# Designing a minibinder for a putative ATP-dependent zinc protease domain-containing protein

Target sequence: MKLIGRAEKISFLNWEIEDLPAKIDTGAYTSAIHCKHIKEKDGVLEFILLCPKTEKYNNKLLQTNKYQVKSIRSSNGKKQKRYVVSTSVVFFDKKYKIKLSLSDRGKMTYPVLIGRKFLNKKFIVDVSQKNIASKEK

Starting binder sequence: QELPKLIIYKIDNGDGTYDVKYYFLYPDEYEEGRPVFVFHAKSKKEADAYLNEVIQKYKNNYEIIIRQ

The two are predicted to dock like this:
């Protein structure tokens, strides 16, 4: 298993995003990415990744007819829909498949949270370090 | 050496508007389930301009495949 820090830089080549800060979030099962715009109509999901305050924001609309829908309950008891999409991330010069929940609640510093589903049996987290994958010469 | 591909296409919506869509395909990837970029153009002129802009941006590093 590879060693990673509490935060890493990751790339989404299919989404034109490179070196995006990601928090390694062992308290979460499913990984998530912040989206400004999330709309579903007639089996088609549209979204814009990140928000304007994020350096890597490009304001480009993405569309898919292959997504999962989850119902979740927020801390106030309200039911909300969450949409899950699949993509590839680049990490340690290797591609990994990942499922990402689209979230409108992203943090300013970490627009991506990497959960246990992705980490399981692949990575060990050293909370004393950051950006281990980026430390190549 | 195999370049990654950019697949791009234009859809005539039949009402004077057009959609320009594109996605990337890297050599060891399958196309299944990936979202595509979409630009909703208000005219054929706007769609053609956007399509050319995308092609010019990526032509040096991608094999451009135009469909339709």
């Amino acid at each position: 298993m590879k060693l990673i820090g509490r935060a890493e830089k990751i790339s989404f080549l299919n989404w034109e995003i490179e070196d995006l800060p990601a928090k390694i979030d062992t308290g979460a099962y499913t990984s998530a990415i912040h989206c400004k715009h999330i709309k579903e109509k007639d089996g088609v999901l549209e979204f814009i990744l990140l928000c304007p305050k994020t350096e890597k924001y490009n304001n480009k609309l993405l569309q898919t007819n292959k997504y999962q829908v989850k119902s979740i309950r927020s801390s106030n008891g309200k039911k909300q829909k969450r949409y899950v999409v699949s993509t590839s991330v680049v990490f340690f010069d290797k591609k990994y498949k990942i499922k990402l929940s689209l979230s409108d609640r992203g943090k300013m510093t970490y627009p991506v949270l990497i959960g246990r589903k992705f980490l399981n049996k692949k990575f060990i987290v050293d909370v004393s370090q950051k950006n281990i994958a980026s430390k190549e010469k | 050496q195999e370049l990654p591909k950019l697949i791009i296409y234009k859809i005539d919506n039949g009402d004077g508007t057009y959609d320009v869509k594109y996605y990337f395909l890297y050599p060891d990837e399958y196309e299944e389930g990936r979202p595509v970029f979409v630009f909703h153009a208000k005219s054929k002129k706007e769609a053609d301009a956007y399509l050319n802009e995308v092609i010019q941006k990526y032509k040096n590093n991608y094999e451009i495949i135009i469909r339709q």

Every structure here is computed, and every verdict on binding comes from a prediction rather than a measurement.

## 1. Lysine 21 to serine, proline 35 to leucine

What happens when a strand and a loop change together? The binder's Lys21 hydrogen-bonds to the target's Gln63, while its loop residue Pro35 rests against the target's Phe47, Leu62 and Thr64.

Predicted binding is far weaker, so the starting design remains the parent sequence, the best so far. No reliable pose emerges. Serine may be too short to reach Gln63, or the loop may miss proline's stiffness.

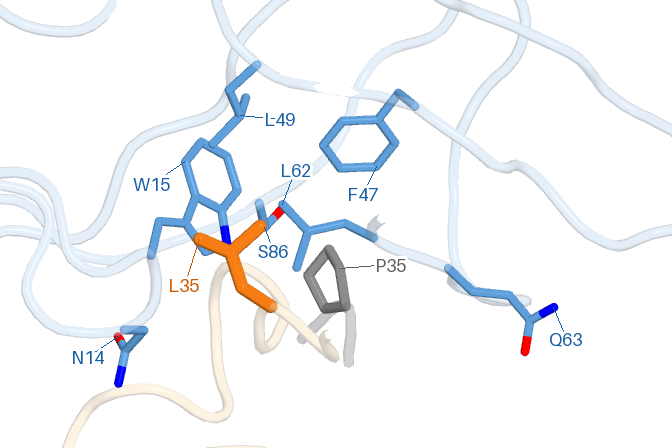
Proline 35 to leucine, overlaid on the parent's pose near the target's Trp15, Phe47 and Leu62, with the old side chain gray, the new orange and target residues blue. Only one of the repeated predictions is pictured each time, with dashes for its possible hydrogen bonds; the text counts only contacts that most of the models share.

## 2. Tyrosine 58 to glutamate

Can an acid replace this helix residue, which hydrogen-bonds to the target's Glu16?

The swap is predicted to be very harmful, and the binder's placement becomes uncertain. Glutamate probably loses tyrosine's hydrogen bond and brings a repelling negative charge toward Glu16.

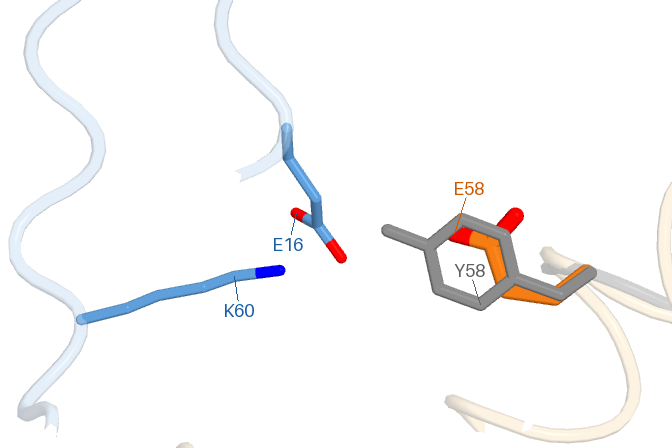
Tyrosine 58 to glutamate, overlaid on the parent's pose beside the target's Glu16 and Lys60.

## 3. Lysine 21 to tyrosine, phenylalanine 24 to isoleucine

How does moving a ring along the binder's second strand play out? Lys21 bonds to the target's Gln63, and Phe24 lies against the target's Asn14 and Glu16.

By the model, this variant is much less likely to bind, and it has no dependable pose. Losing lysine's flexible reach or phenylalanine's flat face could each be responsible.

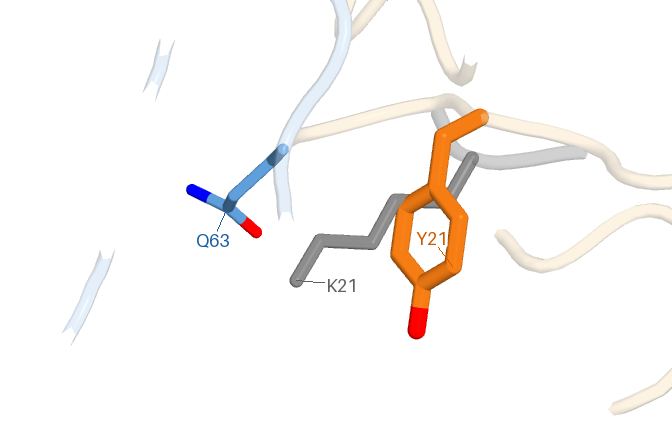
Lysine 21 to tyrosine, overlaid on the parent's pose near the target's Gln63.

## 4. Proline 35 to isoleucine, valine 36 to lysine

What follows from changing the entry to the binder's third strand? Pro35 touches the target's Phe47, Leu62 and Thr64, and Val36 pairs backbone to backbone with the target's Gln63.

Predicted binding is stronger, and this becomes the parent sequence. Ile35 keeps Leu62 and Thr64, leaves Phe47, and reaches the target's Trp15 and Val85, while Lys36 preserves the backbone bond. A branched hydrocarbon plausibly fills this greasy patch better, though neither swap is tested alone.

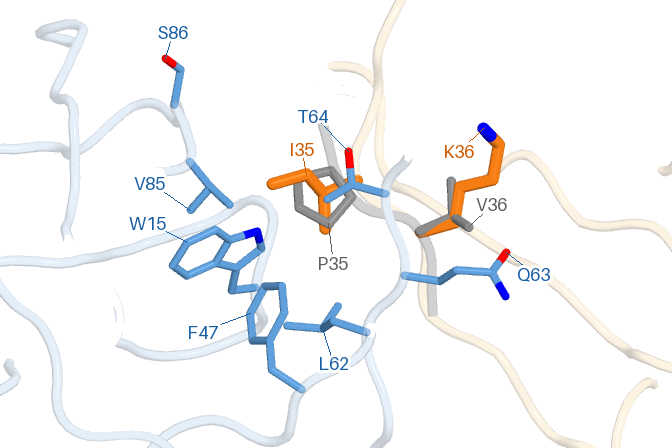
Proline 35 to isoleucine and valine 36 to lysine, with the target's Trp15, Leu62, Gln63, Thr64 and Val85.

## 5. Tyrosine 22 to leucine, arginine 34 to lysine

Will shorter side chains serve here? Tyr22, on the second strand, hydrogen-bonds to the target's Lys60, and Arg34, in the loop, to the target's Asn14.

The variant is expected to be a much weaker binder, and the model cannot place it with confidence. Leucine has no hydroxyl to offer Lys60, and lysine keeps arginine's charge but not its shape. Either difference could matter.

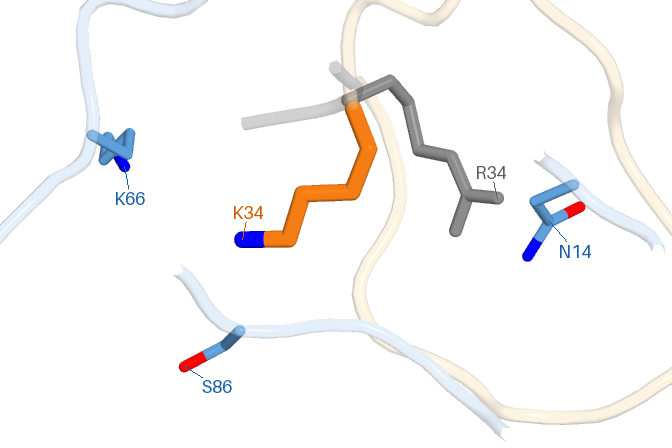
Arginine 34 to lysine, overlaid on the parent's pose near the target's Asn14, Lys66 and Ser86.

## 6. Isoleucine 35 to serine, lysine 36 to valine

How does the binder respond to a small polar residue beside a restored valine? Ile35 nestles among the target's Trp15, Leu62, Thr64 and Val85, and Lys36 makes the backbone bond to Gln63.

Predicted binding is weaker. The binder adopts a different pose, with Ser35 grazing the target's Gln68, Val69 and Lys70, and Val36 pairing with Val69. Since valine supports the original pairing in the starting design, the likelier explanation is that serine cannot anchor the strand on the hydrophobic patch.

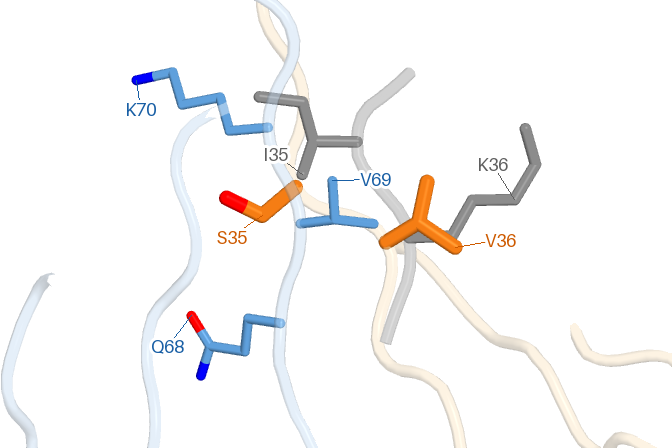
Isoleucine 35 to serine and lysine 36 to valine, with the old binder overlaid on the new pose by the target's Gln68, Val69 and Lys70.

## 7. Arginine 34 to glutamine, glutamine 56 to glutamate

What does a more negative binder do? Arg34 hydrogen-bonds to the target's Asn14, while Gln56, on the helix, has no lasting target contact.

The pair is predicted to be harmless but no real help, so the parent sequence stays. Gln34 only brushes Asn14, and Glu56 remains out of contact. The binder's Phe24 gains a backbone hydrogen bond to Asn14, which may compensate. Arginine's bond therefore looks dispensable, casting some suspicion on the tyrosine swap in step 5.

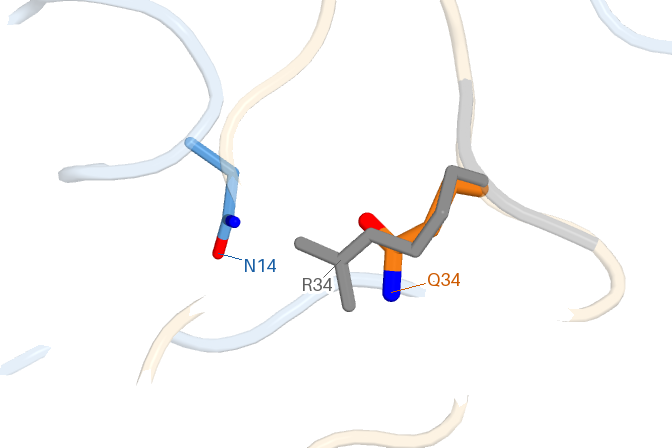
Arginine 34 to glutamine, beside the target's Asn14.

## 8. Tyrosine 26 to phenylalanine

What difference does a hydroxyl make on this loop residue, which leans on the target's Leu13 and Asn14?

Removing it is predicted to be helpful, giving a new parent sequence. Phe26 keeps the same neighbours. Elsewhere, the binder's Tyr58 gains a hydrogen bond to the target's Lys60, and its Phe37 comes off the target's Glu16. The hydroxyl has no evident bonding partner on the target, so a plain ring may be easier to bury beside Leu13.

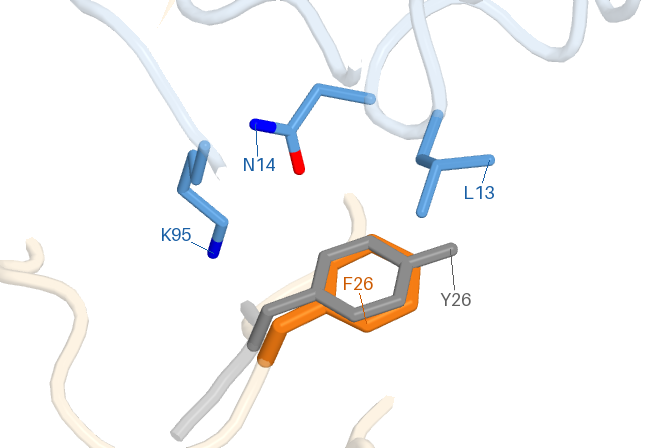
Tyrosine 26 to phenylalanine, with the target's Leu13, Asn14 and Lys95.

## 9. Phenylalanine 26 to methionine, phenylalanine 37 to isoleucine

Can other hydrophobic side chains stand in for rings? Phe26 covers the target's Leu13 and Asn14, and Phe37, on the third strand, meets the target's Trp15, Lys60 and Leu62.

This variant is expected to be a weaker binder. Met26 leaves its patch and just skims the target's Lys95, while Ile37 trades Trp15 for Glu16. The binder's Ile35 also loses Leu62, and its His40 loses a hydrogen bond to the target's Glu46. New contacts from the binder's Tyr22 to Glu16 and His40 to Leu61 apparently fall short of compensating. Broad rings seem to fit better, though the swaps cannot be judged separately.

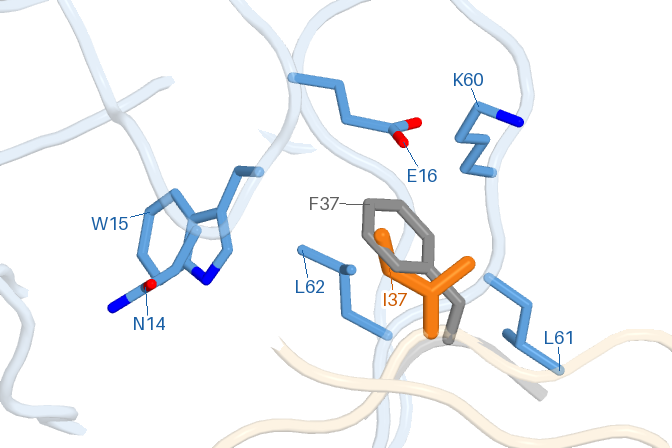
Phenylalanine 37 to isoleucine, among the target's Trp15, Glu16, Lys60 and Leu62.

## 10. Glutamate 29 to aspartate, isoleucine 35 to arginine

How does the loop take a shorter acid and an added positive charge? Glu29 hydrogen-bonds to the target's Asn14 and forms a salt bridge with its Lys95. Ile35 occupies the patch around the target's Trp15 and Leu62.

Predicted binding is far weaker, with no trustworthy pose. Arginine would be costly to bury in that greasy patch, and aspartate may not reach glutamate's partners.

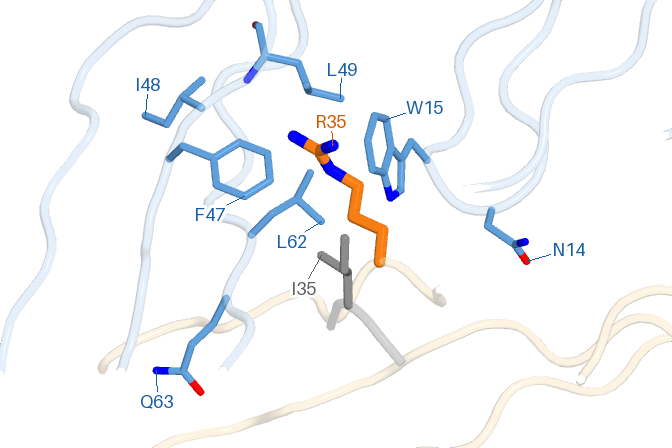
Isoleucine 35 to arginine, overlaid on the parent's pose near the target's Trp15, Phe47 and Leu62.

## 11. Tyrosine 9 to histidine, glutamate 32 to arginine

What comes of changing residues with no steady hold on the target? Tyr9 lies on the binder's first strand and Glu32 in its loop.

By the model, the variant is more likely to bind, and it takes over as the parent sequence. Neither new residue makes a lasting target contact, so the contacts do not explain the gain.

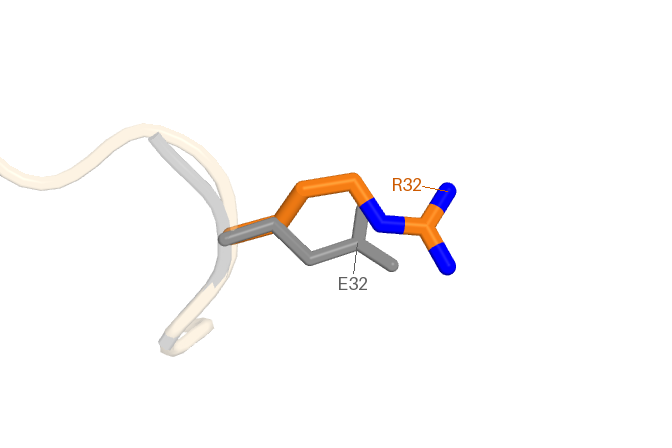
Glutamate 32 to arginine, with no target residue close enough to draw.

## 12. Phenylalanine 24 to histidine

Does a smaller, polar ring suit this strand position, which presses against the target's Asn14 and Glu16?

Predicted binding is essentially unchanged, and the swap is not kept. His24 retains that packing and adds a hydrogen bond to Glu16, which the binder's Phe37 also touches again. The new bond may merely repay the cost of taking polar groups out of water.

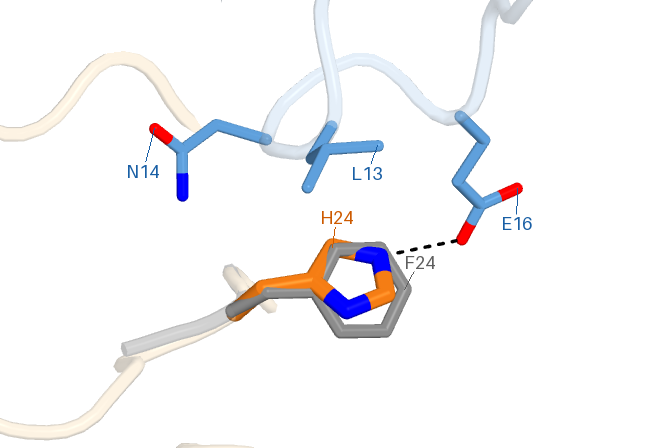
Phenylalanine 24 to histidine, with the target's Leu13, Asn14 and Glu16.

## 13. Phenylalanine 24 to tyrosine

What about adding a hydroxyl to the ring facing the target's Asn14 and Glu16?

This swap is predicted to be very harmful. Tyr24 keeps the packing and bonds to Glu16, but the pose shifts and the binder's Glu29 loses its hydrogen bond to Asn14. Histidine makes a bond to Glu16 without penalty, so tyrosine's extra length is the likelier problem.

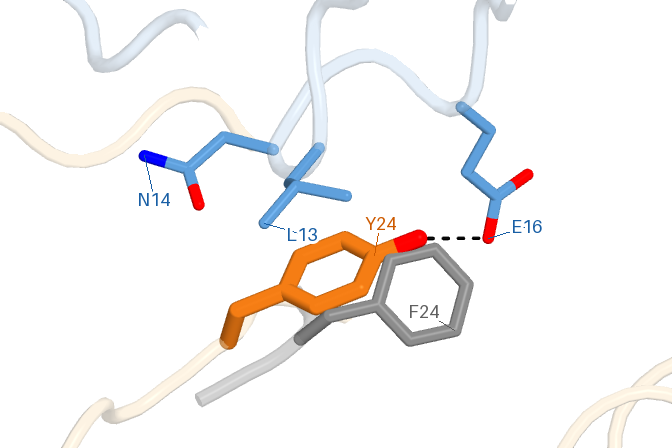
Phenylalanine 24 to tyrosine, with the target's Leu13, Asn14 and Glu16.

## 14. Glycine 33 to valine, valine 38 to methionine

How do larger side chains fare at these positions? Gly33, in the loop, lightly touches the target's Lys66. Val38, on the third strand, pairs its backbone with the target's Leu61 and sits against Leu61 and Gln63.

The model finds this variant far less likely to bind and settles on no clear pose. The loop may need glycine's backbone freedom, or methionine may support strand pairing less well than valine.

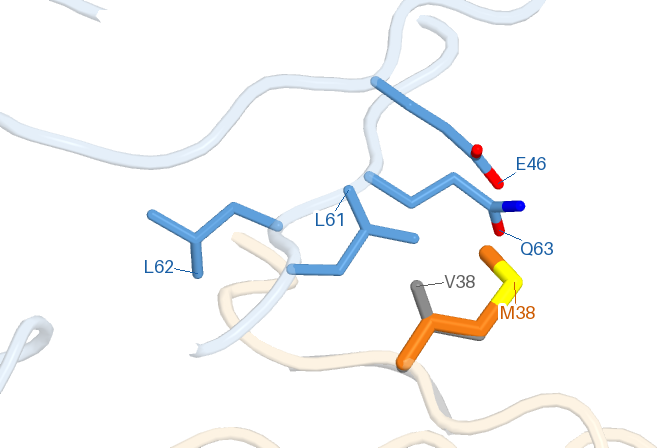
Valine 38 to methionine, overlaid on the parent's pose near the target's Glu46, Leu61 and Gln63.

## 15. Phenylalanine 24 to histidine, tyrosine 30 to glutamate

How does histidine combine with an extra acid in the loop? Phe24 contacts the target's Asn14 and Glu16, while Tyr30 has no steady target partner.

Together the swaps are predicted to be harmless, and the parent sequence stands. The contacts change just as in step 12. Glu30 finds no partner, which probably explains why it adds nothing.

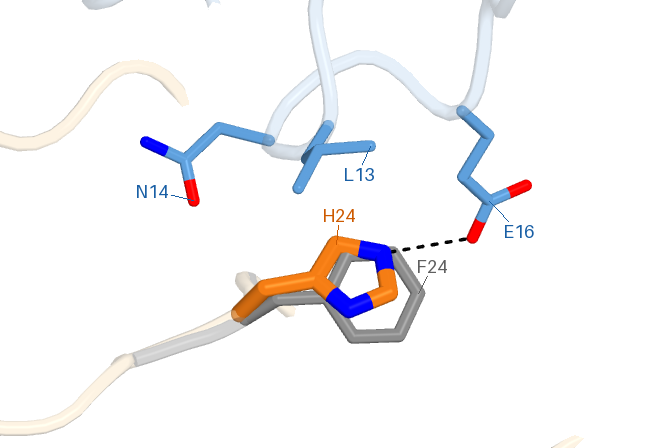
Phenylalanine 24 to histidine in step 15, near the target's Leu13, Asn14 and Glu16.

## 16. Tyrosine 18 to tryptophan, phenylalanine 24 to histidine

How does histidine combine with a bigger ring on the same strand? Tyr18 has no lasting target contact, and Phe24 rests on the target's Asn14 and Glu16.

Predicted binding stays about level, so neither swap is carried forward. His24 again bonds to Glu16, and the binder's Phe37 again touches it. Trp18 stays clear of the target, so its bulk seems to go unused.

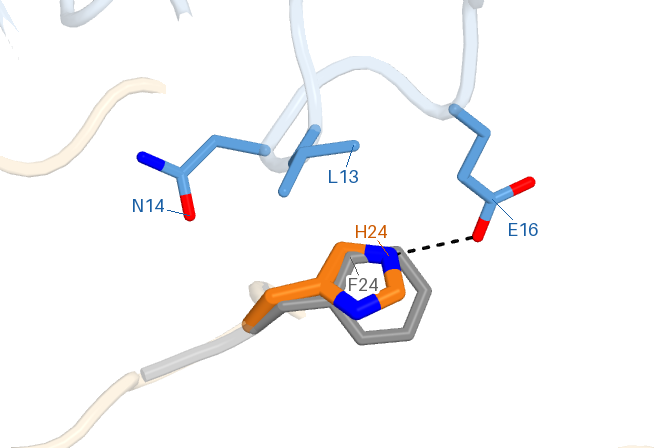
Phenylalanine 24 to histidine in step 16, near the target's Leu13, Asn14 and Glu16.

## What this target wants

The best design comes from step 11 and carries His9, Phe26, Arg32, Ile35 and Lys36. It is expected to be a far stronger binder than the starting design, and its interface is modelled with confidence.

Final binder sequence: QELPKLIIHKIDNGDGTYDVKYYFLFPDEYERGRIKFVFHAKSKKEADAYLNEVIQKYKNNYEIIIRQ

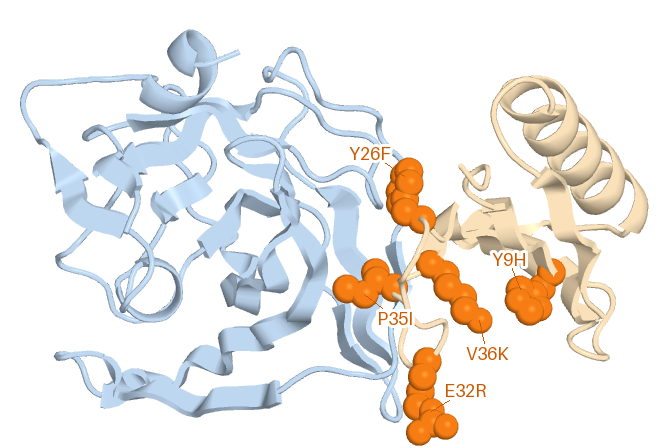
The final complex, with the target pale blue, the binder pale orange and side chains that differ from the start as orange spheres.

The predictions favor a binder that pairs the backbone of positions 36 and 38 with the target's Gln63 and Leu61, anchored by hydrophobic side chains. Isoleucine at 35 suits the target's Trp15, Leu62, Thr64 and Val85, with phenylalanine at 37 alongside. Near the target's Leu13, Asn14 and Glu16, they favor phenylalanine at 26 and a compact ring, phenylalanine or histidine, at 24.

Around this core, they favor keeping polar side chains with reach: the binder's Tyr58 for the target's Glu16 and Lys60, Tyr22 for Lys60, Lys21 for Gln63, and Glu29 for Asn14 and Lys95. Of these, only Tyr58 is tested alone.

The clearest things to avoid, by the model, are glutamate at 58 and tyrosine at 24. Paired swaps also argue against serine or arginine at 35, losing the rings at 26 and 37, and enlarging 33 and 38. An added hydrogen bond does not guarantee stronger predicted binding, so judge each one by what it does to the surrounding fit.